Client: The target is an HNH endonuclease from Hyphomicrobiales, possibly just one domain: MTQSLDEILEILREAINTRKQVTGMSNNYYREFCPHVLGRKGNAWHVHVWQFAGESERGGIPDWRCYDLANLYQLKLRDGDWQRGHTKGLGSQTCVKIIDTVVAPEFAAVIRSY

The starting binder is a nanobody: QVQLVESGGGLVQAGGSLRLSCAASGRTDSILFTGWFRQAPGKEREFVAVVTGGNDATDYAHSVKGRFTISRDNAKNTVYLQMNSLKPEDTAVYYCAVLVTFTPDLKFDYWGQGTQVTVSS

Predicted structure:
Amino acid sequence: MTQSLDEILEILREAINTRKQVTGMSNNYYREFCPHVLGRKGNAWHVHVWQFAGESERGGIPDWRCYDLANLYQLKLRDGDWQRGHTKGLGSQTCVKIIDTVVAPEFAAVIRSY
Amino acid sequence: QVQLVESGGGLVQAGGSLRLSCAASGRTDSILFTGWFRQAPGKEREFVAVVTGGNDATDYAHSVKGRFTISRDNAKNTVYLQMNSLKPEDTAVYYCAVLVTFTPDLKFDYWGQGTQVTVSS
Repeated sequence: MTQSLDEILEILREAINTRKQVTGMSNNYYREFCPHVLGRKGNAWHVHVWQFAGESERGGIPDWRCYDLANLYQLKLRDGDWQRGHTKGLGSQTCVKIIDTVVAPEFAAVIRSY
Repeated sequence: QVQLVESGGGLVQAGGSLRLSCAASGRTDSILFTGWFRQAPGKEREFVAVVTGGNDATDYAHSVKGRFTISRDNAKNTVYLQMNSLKPEDTAVYYCAVLVTFTPDLKFDYWGQGTQVTVSS
């Protein structure tokens, strides 16, 4: 199953806007994740996600990941508990510079000390 | 750099409405969140509402839910706070602020000058 960039973008936007889980492949590892921030870094599309299951070359699941959309395939939306992740990862993300879509603040792992 | 200018404050009777504006200029495409905060005399500054860049997702302080609406006009680089059913307790200086994706400590880095809102009983 081959997904275009536009199809991948729509899946990720829907997951972020409706707080759905995503399953699929990134760099040939199977991933289960909740995407939080979608956008560009330079000319590349990236997504900052909380990976809560699946595989990773380096281990350390669950954790924050930055996926390049060029390396994503076989993405599917899935209902399930949406996961906020730890606040430190989101606050230090360098994955996305030009913002397309961000999870609603009440679901973000952002510290709200006002 | 992002520069912010608030406007729309003033005096209004309880039950009335005001719309605040926050005009942004500079590197506005990197804004993760734009928020409204307020500070009454002798009190700490408190969160009011926030909207995300790009997709306009929102969140509100419990005290203003259902009465205040934050919105964004991307074409004008302007964020609004529509304040309805105003109460004397809403009296404060209102500030807009932005959080950009490049800040390593996730603090709101750019703040406006503030605009006074006074709600008379």

Where do they meet?

Consultant: Mainly along the target strand spanning K97 to V102 and the stretch beyond it, out to Y114. The binder's CDR1 hydrogen bonds to that strand, CDR2 lies over target V102 and P105, and framework residues F37 and F47 meet target Y114. CDR3 reaches target G91, I99 and V110. Numbering runs sequentially along each chain, without an antibody scheme.

All structures and outcomes here are computed, so each verdict reflects a predicted interface and no laboratory measurement. Each candidate makes replacements in the incumbent, the best binder so far, and is compared with it.

Client: What happens with T101R, T103S and K107E?

Consultant: In the binder's CDR3, T101 rests against target I99, T103 grazes target G91, and K107 has no lasting partner. Computed binding goes down sharply, with no reliable placement for the binder. A long, charged arginine may suit the hydrophobic isoleucine poorly, though the replacements cannot be separated.

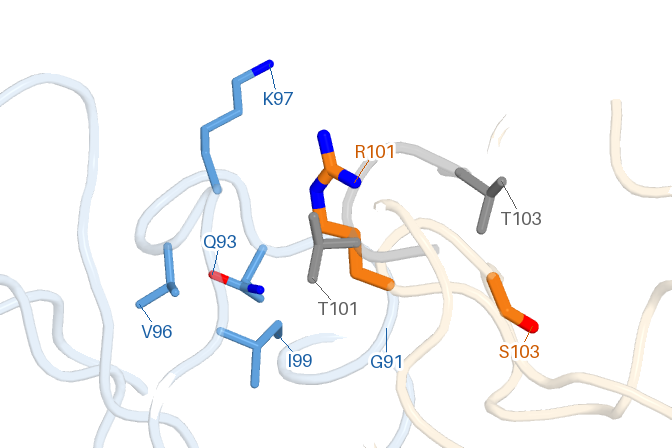
T101R and T103S near target G91, K97 and I99, with old side chains gray, new ones orange and target residues blue. Throughout, dashed lines are the polar contacts of just the one model drawn; a bond that most other predictions lack is treated as absent in the text.

Client: How about L32R, T58A and L106W?

Consultant: Binder L32 nestles among target V37, I99 and V102, T58 skims target P105, and L106 meets target G91 and V110. This candidate ranks far worse, and its pose is uncertain. Burying a charge in that greasy patch is a plausible cost, and tryptophan may be awkward to accommodate.

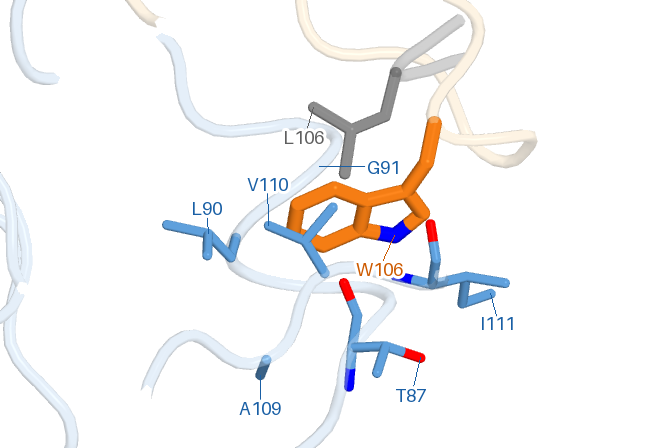
L106W, overlaid on the earlier pose, near target L90, G91 and V110.

Client: And N55F, F102E and L106H?

Consultant: N55, in CDR2, hydrogen bonds to target N17 and the backbone of target V102. Binder F102 has no stable contact, while L106 touches target G91 and V110. The candidate is predicted to bind much worse. No dependable structure emerges, but phenylalanine cannot make the amide's hydrogen bonds, which may contribute.

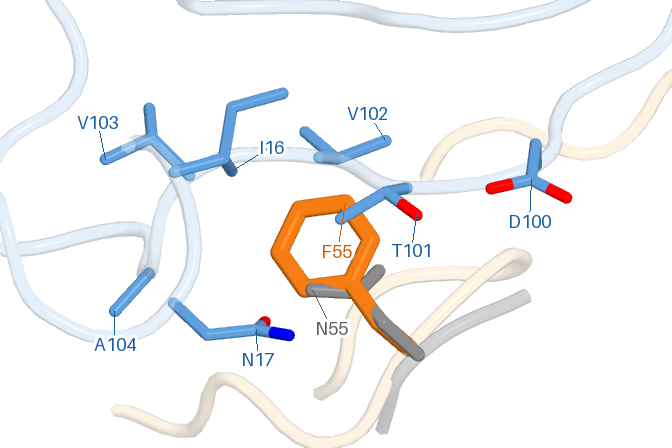
N55F, overlaid on the earlier pose, near target N17, T101 and V102.

Client: What do T52S, N55D and P104V do?

Consultant: Binder T52 leans on target V102 and P105, N55 bonds to target N17 and V102, and P104 brushes target G91 and S92. Computed binding falls steeply, leaving the pose unresolved. Aspartate keeps asparagine's shape but cannot donate a hydrogen bond, while serine loses a methyl group. Either could matter, as could losing proline's rigidity.

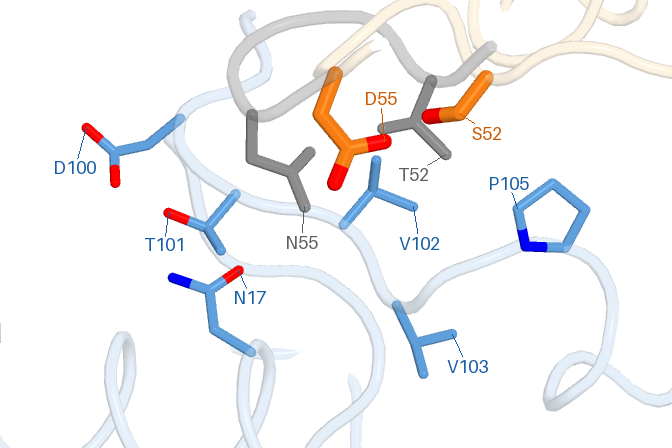
N55D and T52S near target N17, V102 and P105.

Client: What about S30G with D59V?

Consultant: Binder S30 hydrogen bonds to the backbone of target K97. D59 lies against target P105 and E106, forming a salt bridge with target R112. The ranking is about the same, so the incumbent stays. G30 bonds to K97 through its own backbone, and V59 still touches P105 and E106. Losing the salt bridge may be offset by removing an acid from beside acidic E106.

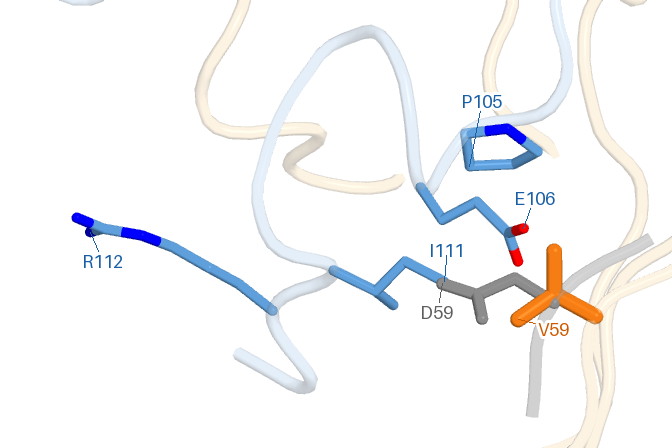
D59V near target P105, E106 and R112.

Client: How do T52G and T103S fare?

Consultant: Binder T52 contacts target V102 and P105, whereas T103 only just reaches target G91. The pair ranks worse, without a trustworthy pose. Glycine probably leaves a gap over the valine and proline, although T103S may share responsibility.

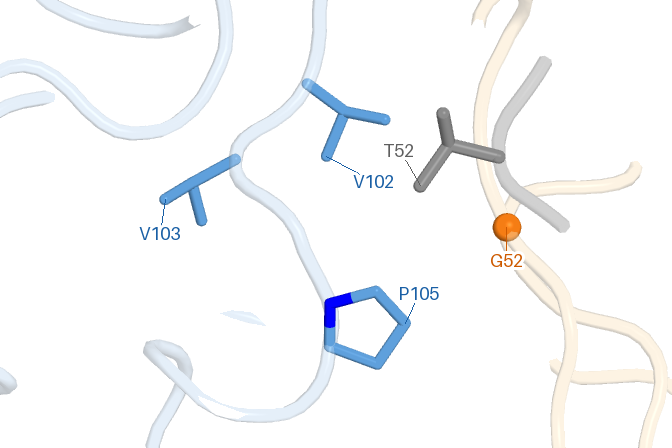
T52G near target V102, V103 and P105.

Client: And S30T, G54K and T101S?

Consultant: Binder S30 bonds to target K97, G54 passes close to target I99 and D100, and T101 touches I99. Computed binding goes down a long way, and the binder finds no convincing position. Lysine may crowd the tight CDR2 turn, and serine offers the isoleucine less surface.

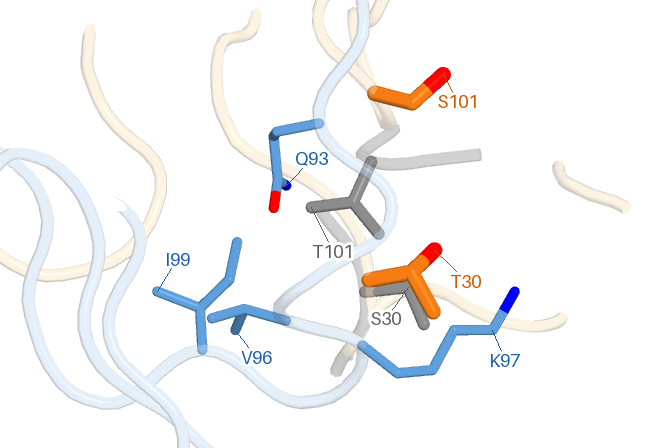
T101S and S30T near target V96, K97 and I99.

Client: What comes of L32M, F33M and K107R?

Consultant: In CDR1, L32 touches target V37, I99 and V102, and F33 covers target V102 and P105. Binder K107 has no regular contact. The candidate ranks better and becomes the incumbent. M32 retains I99 and V102, M33 retains P105, and R107 grazes target Y114, which framework R45 now meets too. Flexible methionines may settle more easily on this hydrophobic surface, but the contacts do not clearly explain the gain.

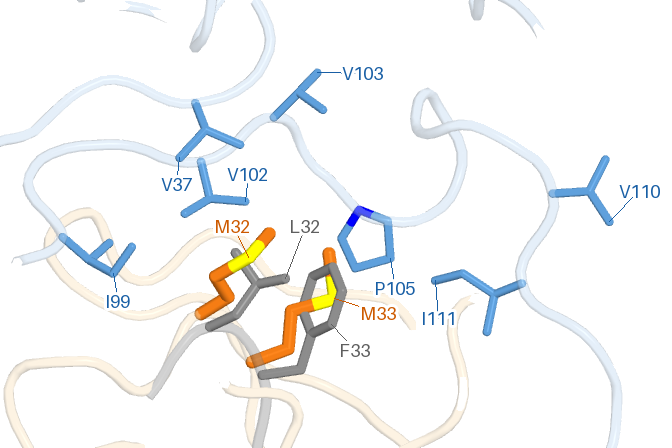
F33M and L32M near target V37, I99, V102 and P105.

Client: What about S30G and L106Y?

Consultant: Binder S30 bonds to the backbone of target K97, and L106 now lies against target L90 and V110. Computed binding goes up, so both replacements enter the incumbent. The pose shifts: G30 only skims K97 and target I99, while Y106 lightly touches target H36, W82, V103, I111 and R112. Binder M32 regains target V37, and framework F37 and F47 reach I111. The benefit may come from this reseating, with neither replacement isolated.

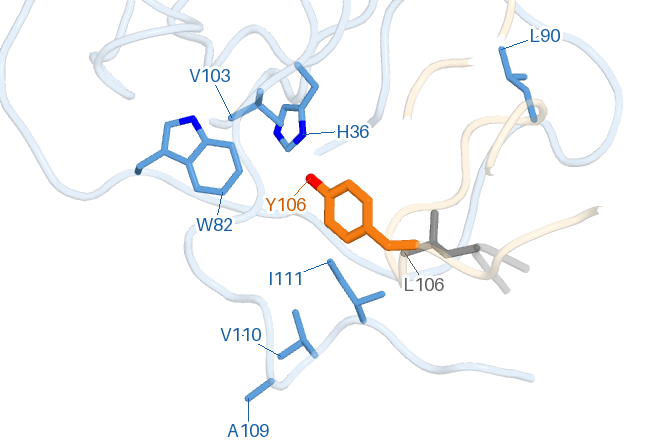
L106Y near target H36, W82, V103 and I111.

Client: How about G54Y, N55Y and Y106F?

Consultant: Binder G54 skirts target I99 and D100, N55 bonds to target N17 and V102, and Y106 brushes target H36, W82 and their neighbors. The prediction is for much worse binding, with no credible pose. Adjacent tyrosines could overfill the turn while removing the amide's bonds, so this says little about the hydroxyl at 106.

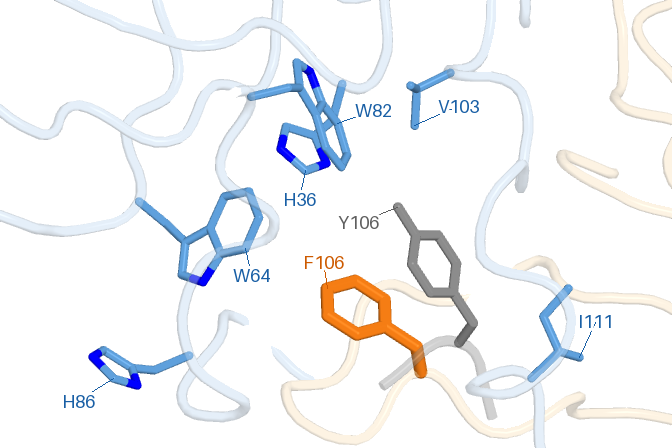
Y106F, overlaid on the earlier pose, near target H36, W82 and I111.

Client: And M32L, M33F and Y106L?

Consultant: Binder M32 touches target V37, I99 and V102, M33 meets target V102 and P105, and Y106 sits loosely near target H36 and W82. Restoring the original residues ranks worse. L32 keeps only V37, F33 adds target I111, and L106 meets target A109 and V110. Binder F102 loses target H36 and W64, and F37 loses I111, suggesting that the incumbent's trio helps seat other residues.

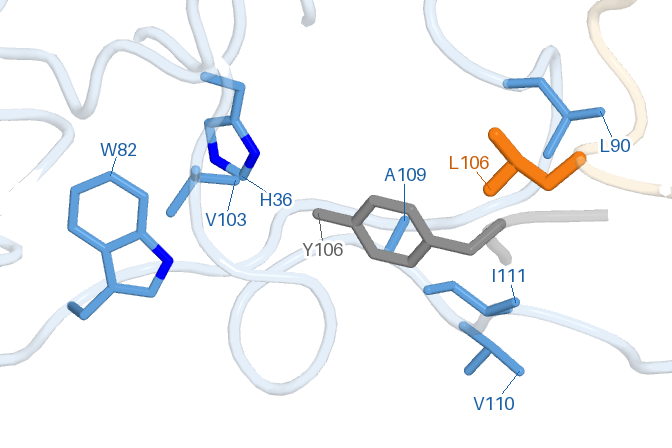
Y106L near target W82, A109 and V110.

Client: What do G30A, G53D and D59I give?

Consultant: Both binder glycines lightly touch the target strand, G30 at K97 and I99, and G53 at I99, D100 and V102. Binder D59 rests on target P105. Computed binding goes down. The binder adopts a different pose, with no lasting contacts for A30 or D53, and I59 against target V102 and A104. An acid near target D100 may push the loop away.

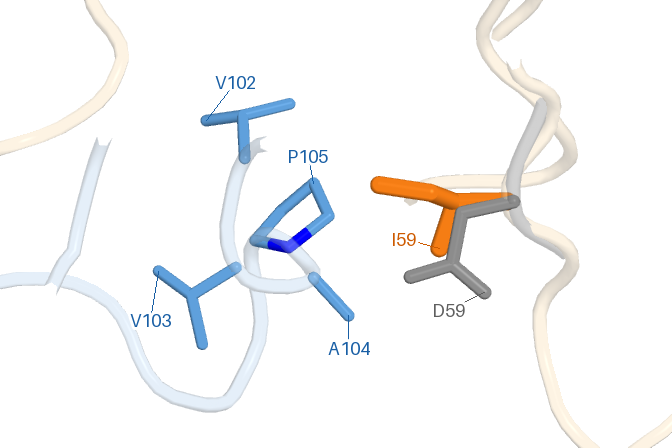
D59I near target V102, A104 and P105, with the old binder overlaid on the new pose.

Client: How does the set T52I, G54R and F108S do?

Consultant: Binder T52 contacts target V102, G54 lies near target I99 and D100, and F108 presses against target I111. It ranks far worse and cannot be placed with confidence. Arginine may crowd the turn, and serine gives up a broad hydrophobic contact.

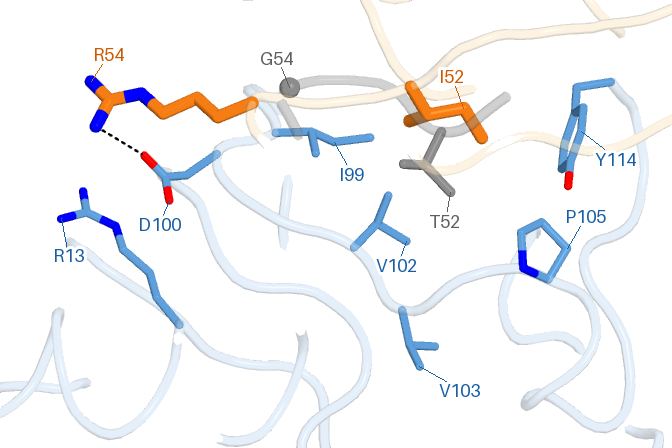
T52I and G54R near target I99, D100 and V102.

Client: What about N55S, F102M and P104E?

Consultant: Binder N55 bonds to target N17 and V102. F102 now sits among target H36, V37, H48 and W64, and P104 lies against target W64, H86 and T87. Predicted binding is much worse, and the pose is doubtful. Both rings probably fit this aromatic-rich area better than flexible chains do, and serine may be too short to replace the amide.

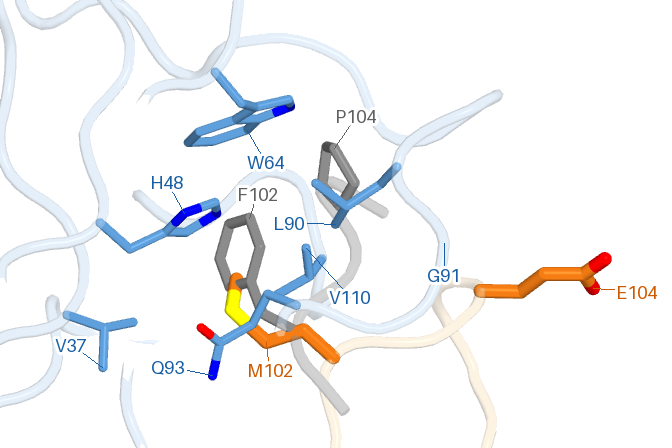
F102M and P104E near target V37, H48 and W64.

Client: And G53K, P104Q and F108K?

Consultant: Binder G53 edges the target strand around D100, P104 touches target W64, H86 and T87, and F108 covers target I111. Computed binding drops heavily, with no settled arrangement. Glutamine may loosen CDR3, while lysine is a poor partner for isoleucine.

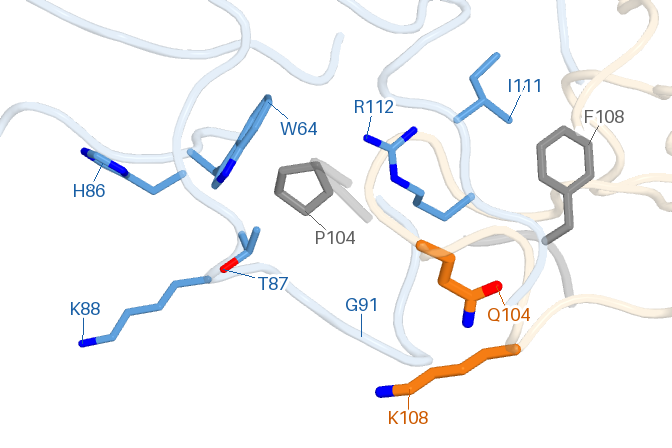
P104Q and F108K, overlaid on the earlier pose, near target W64, H86 and I111.

Client: What happens with D59Y, P104I and F108D?

Consultant: Binder D59 meets target P105, P104 adjoins target W64, H86 and T87, and F108 contacts target I111. This one ranks far worse and lacks a reliable pose. Isoleucine is hydrophobic but cannot restrain the backbone as proline does. An acid facing I111, or tyrosine's bulk, could also be responsible.

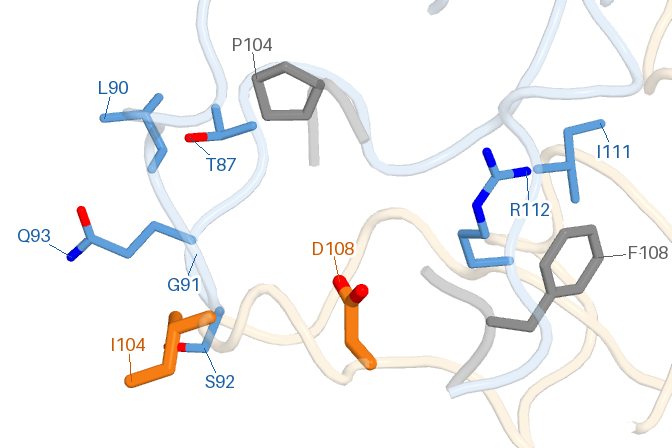
P104I and F108D, overlaid on the earlier pose, near target T87, L90 and I111.

Client: How about D29N and A57L?

Consultant: Binder D29 makes a backbone-to-backbone hydrogen bond with target I99, and A57 touches target A104. The pair is predicted to bind worse. N29 keeps that bond and adds target I98, while L57 still meets A104. These contacts do not account for the decline, though leucine might be a tight fit.

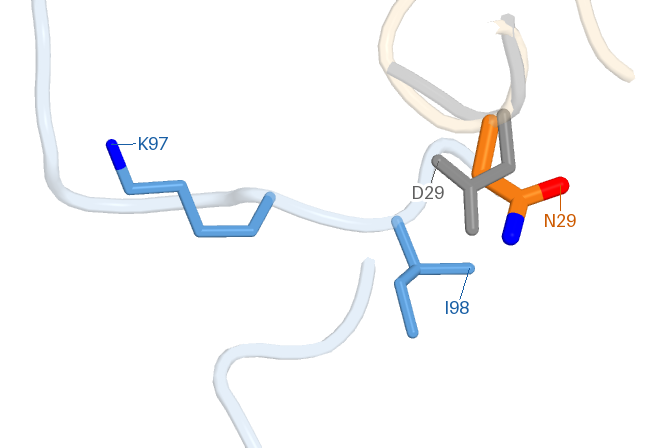
D29N near target K97 and I98.

Client: And D29N, D59V and T103N?

Consultant: Binder D29 bonds to the backbone of target I99, D59 rests on target P105, and T103 has no persistent partner. Computed binding goes up greatly, making this the incumbent. N29 preserves the backbone bond, V59 spans P105 and target A108, and N103 brushes target L90. Binder P104 gains target R84 and G85, and D105 hydrogen bonds to target T87. Valine plausibly suits its nonpolar neighbors, and CDR3 may sit better. Still, D29N and D59V each appeared earlier without a gain, so the credit belongs to the combination.

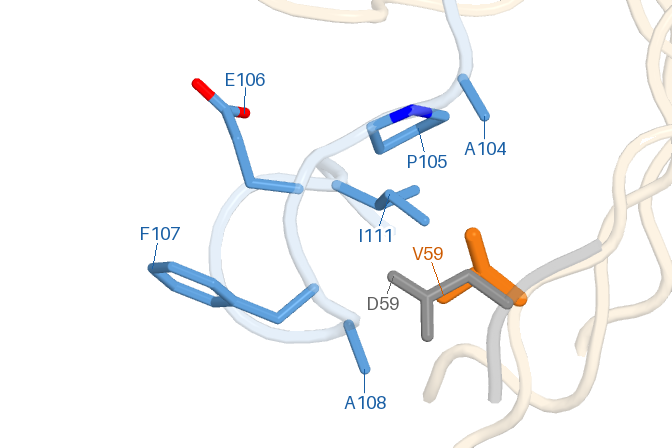
D59V near target P105, E106 and A108.

Client: Which design is best overall?

Consultant: That incumbent, which ranks far better than the start and has a confidently predicted interface. It carries D29N, S30G, L32M, F33M, D59V, T103N, L106Y and K107R.

Its sequence is: QVQLVESGGGLVQAGGSLRLSCAASGRTNGIMMTGWFRQAPGKEREFVAVVTGGNDATVYAHSVKGRFTISRDNAKNTVYLQMNSLKPEDTAVYYCAVLVTFNPDYRFDYWGQGTQVTVSS

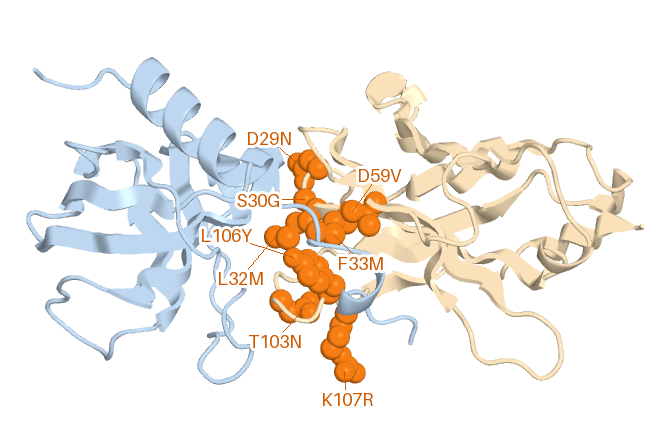
The final complex, with the target pale blue, the binder pale orange and side chains that differ from the start as orange spheres.

Client: So what does this target want from a binder?

Consultant: The predictions favor hydrophobic coverage anchored by hydrogen bonds, though every replacement came with others, so individual preferences are inferences. In CDR1, that means a backbone bond from position 29 to target I99, and flexible nonpolar side chains at 32 and 33 over target V37, I99, V102 and P105. In CDR2, they favor threonine at 52, an amide at 55 for target N17 and V102, and valine at 59 against target P105 and A108.

For CDR3, they favor an aromatic ring at 102 among target H36, H48 and W64, proline at 104 beside target W64 and H86, a hydrogen-bond partner at 105 for target T87, and tyrosine at 106. Framework F37 and F47 cover target I111, and binder F108 is worth keeping.

They disfavor large or charged residues in place of binder G53 and G54, charges facing the hydrophobic patches, and giving up binder N55 or P104.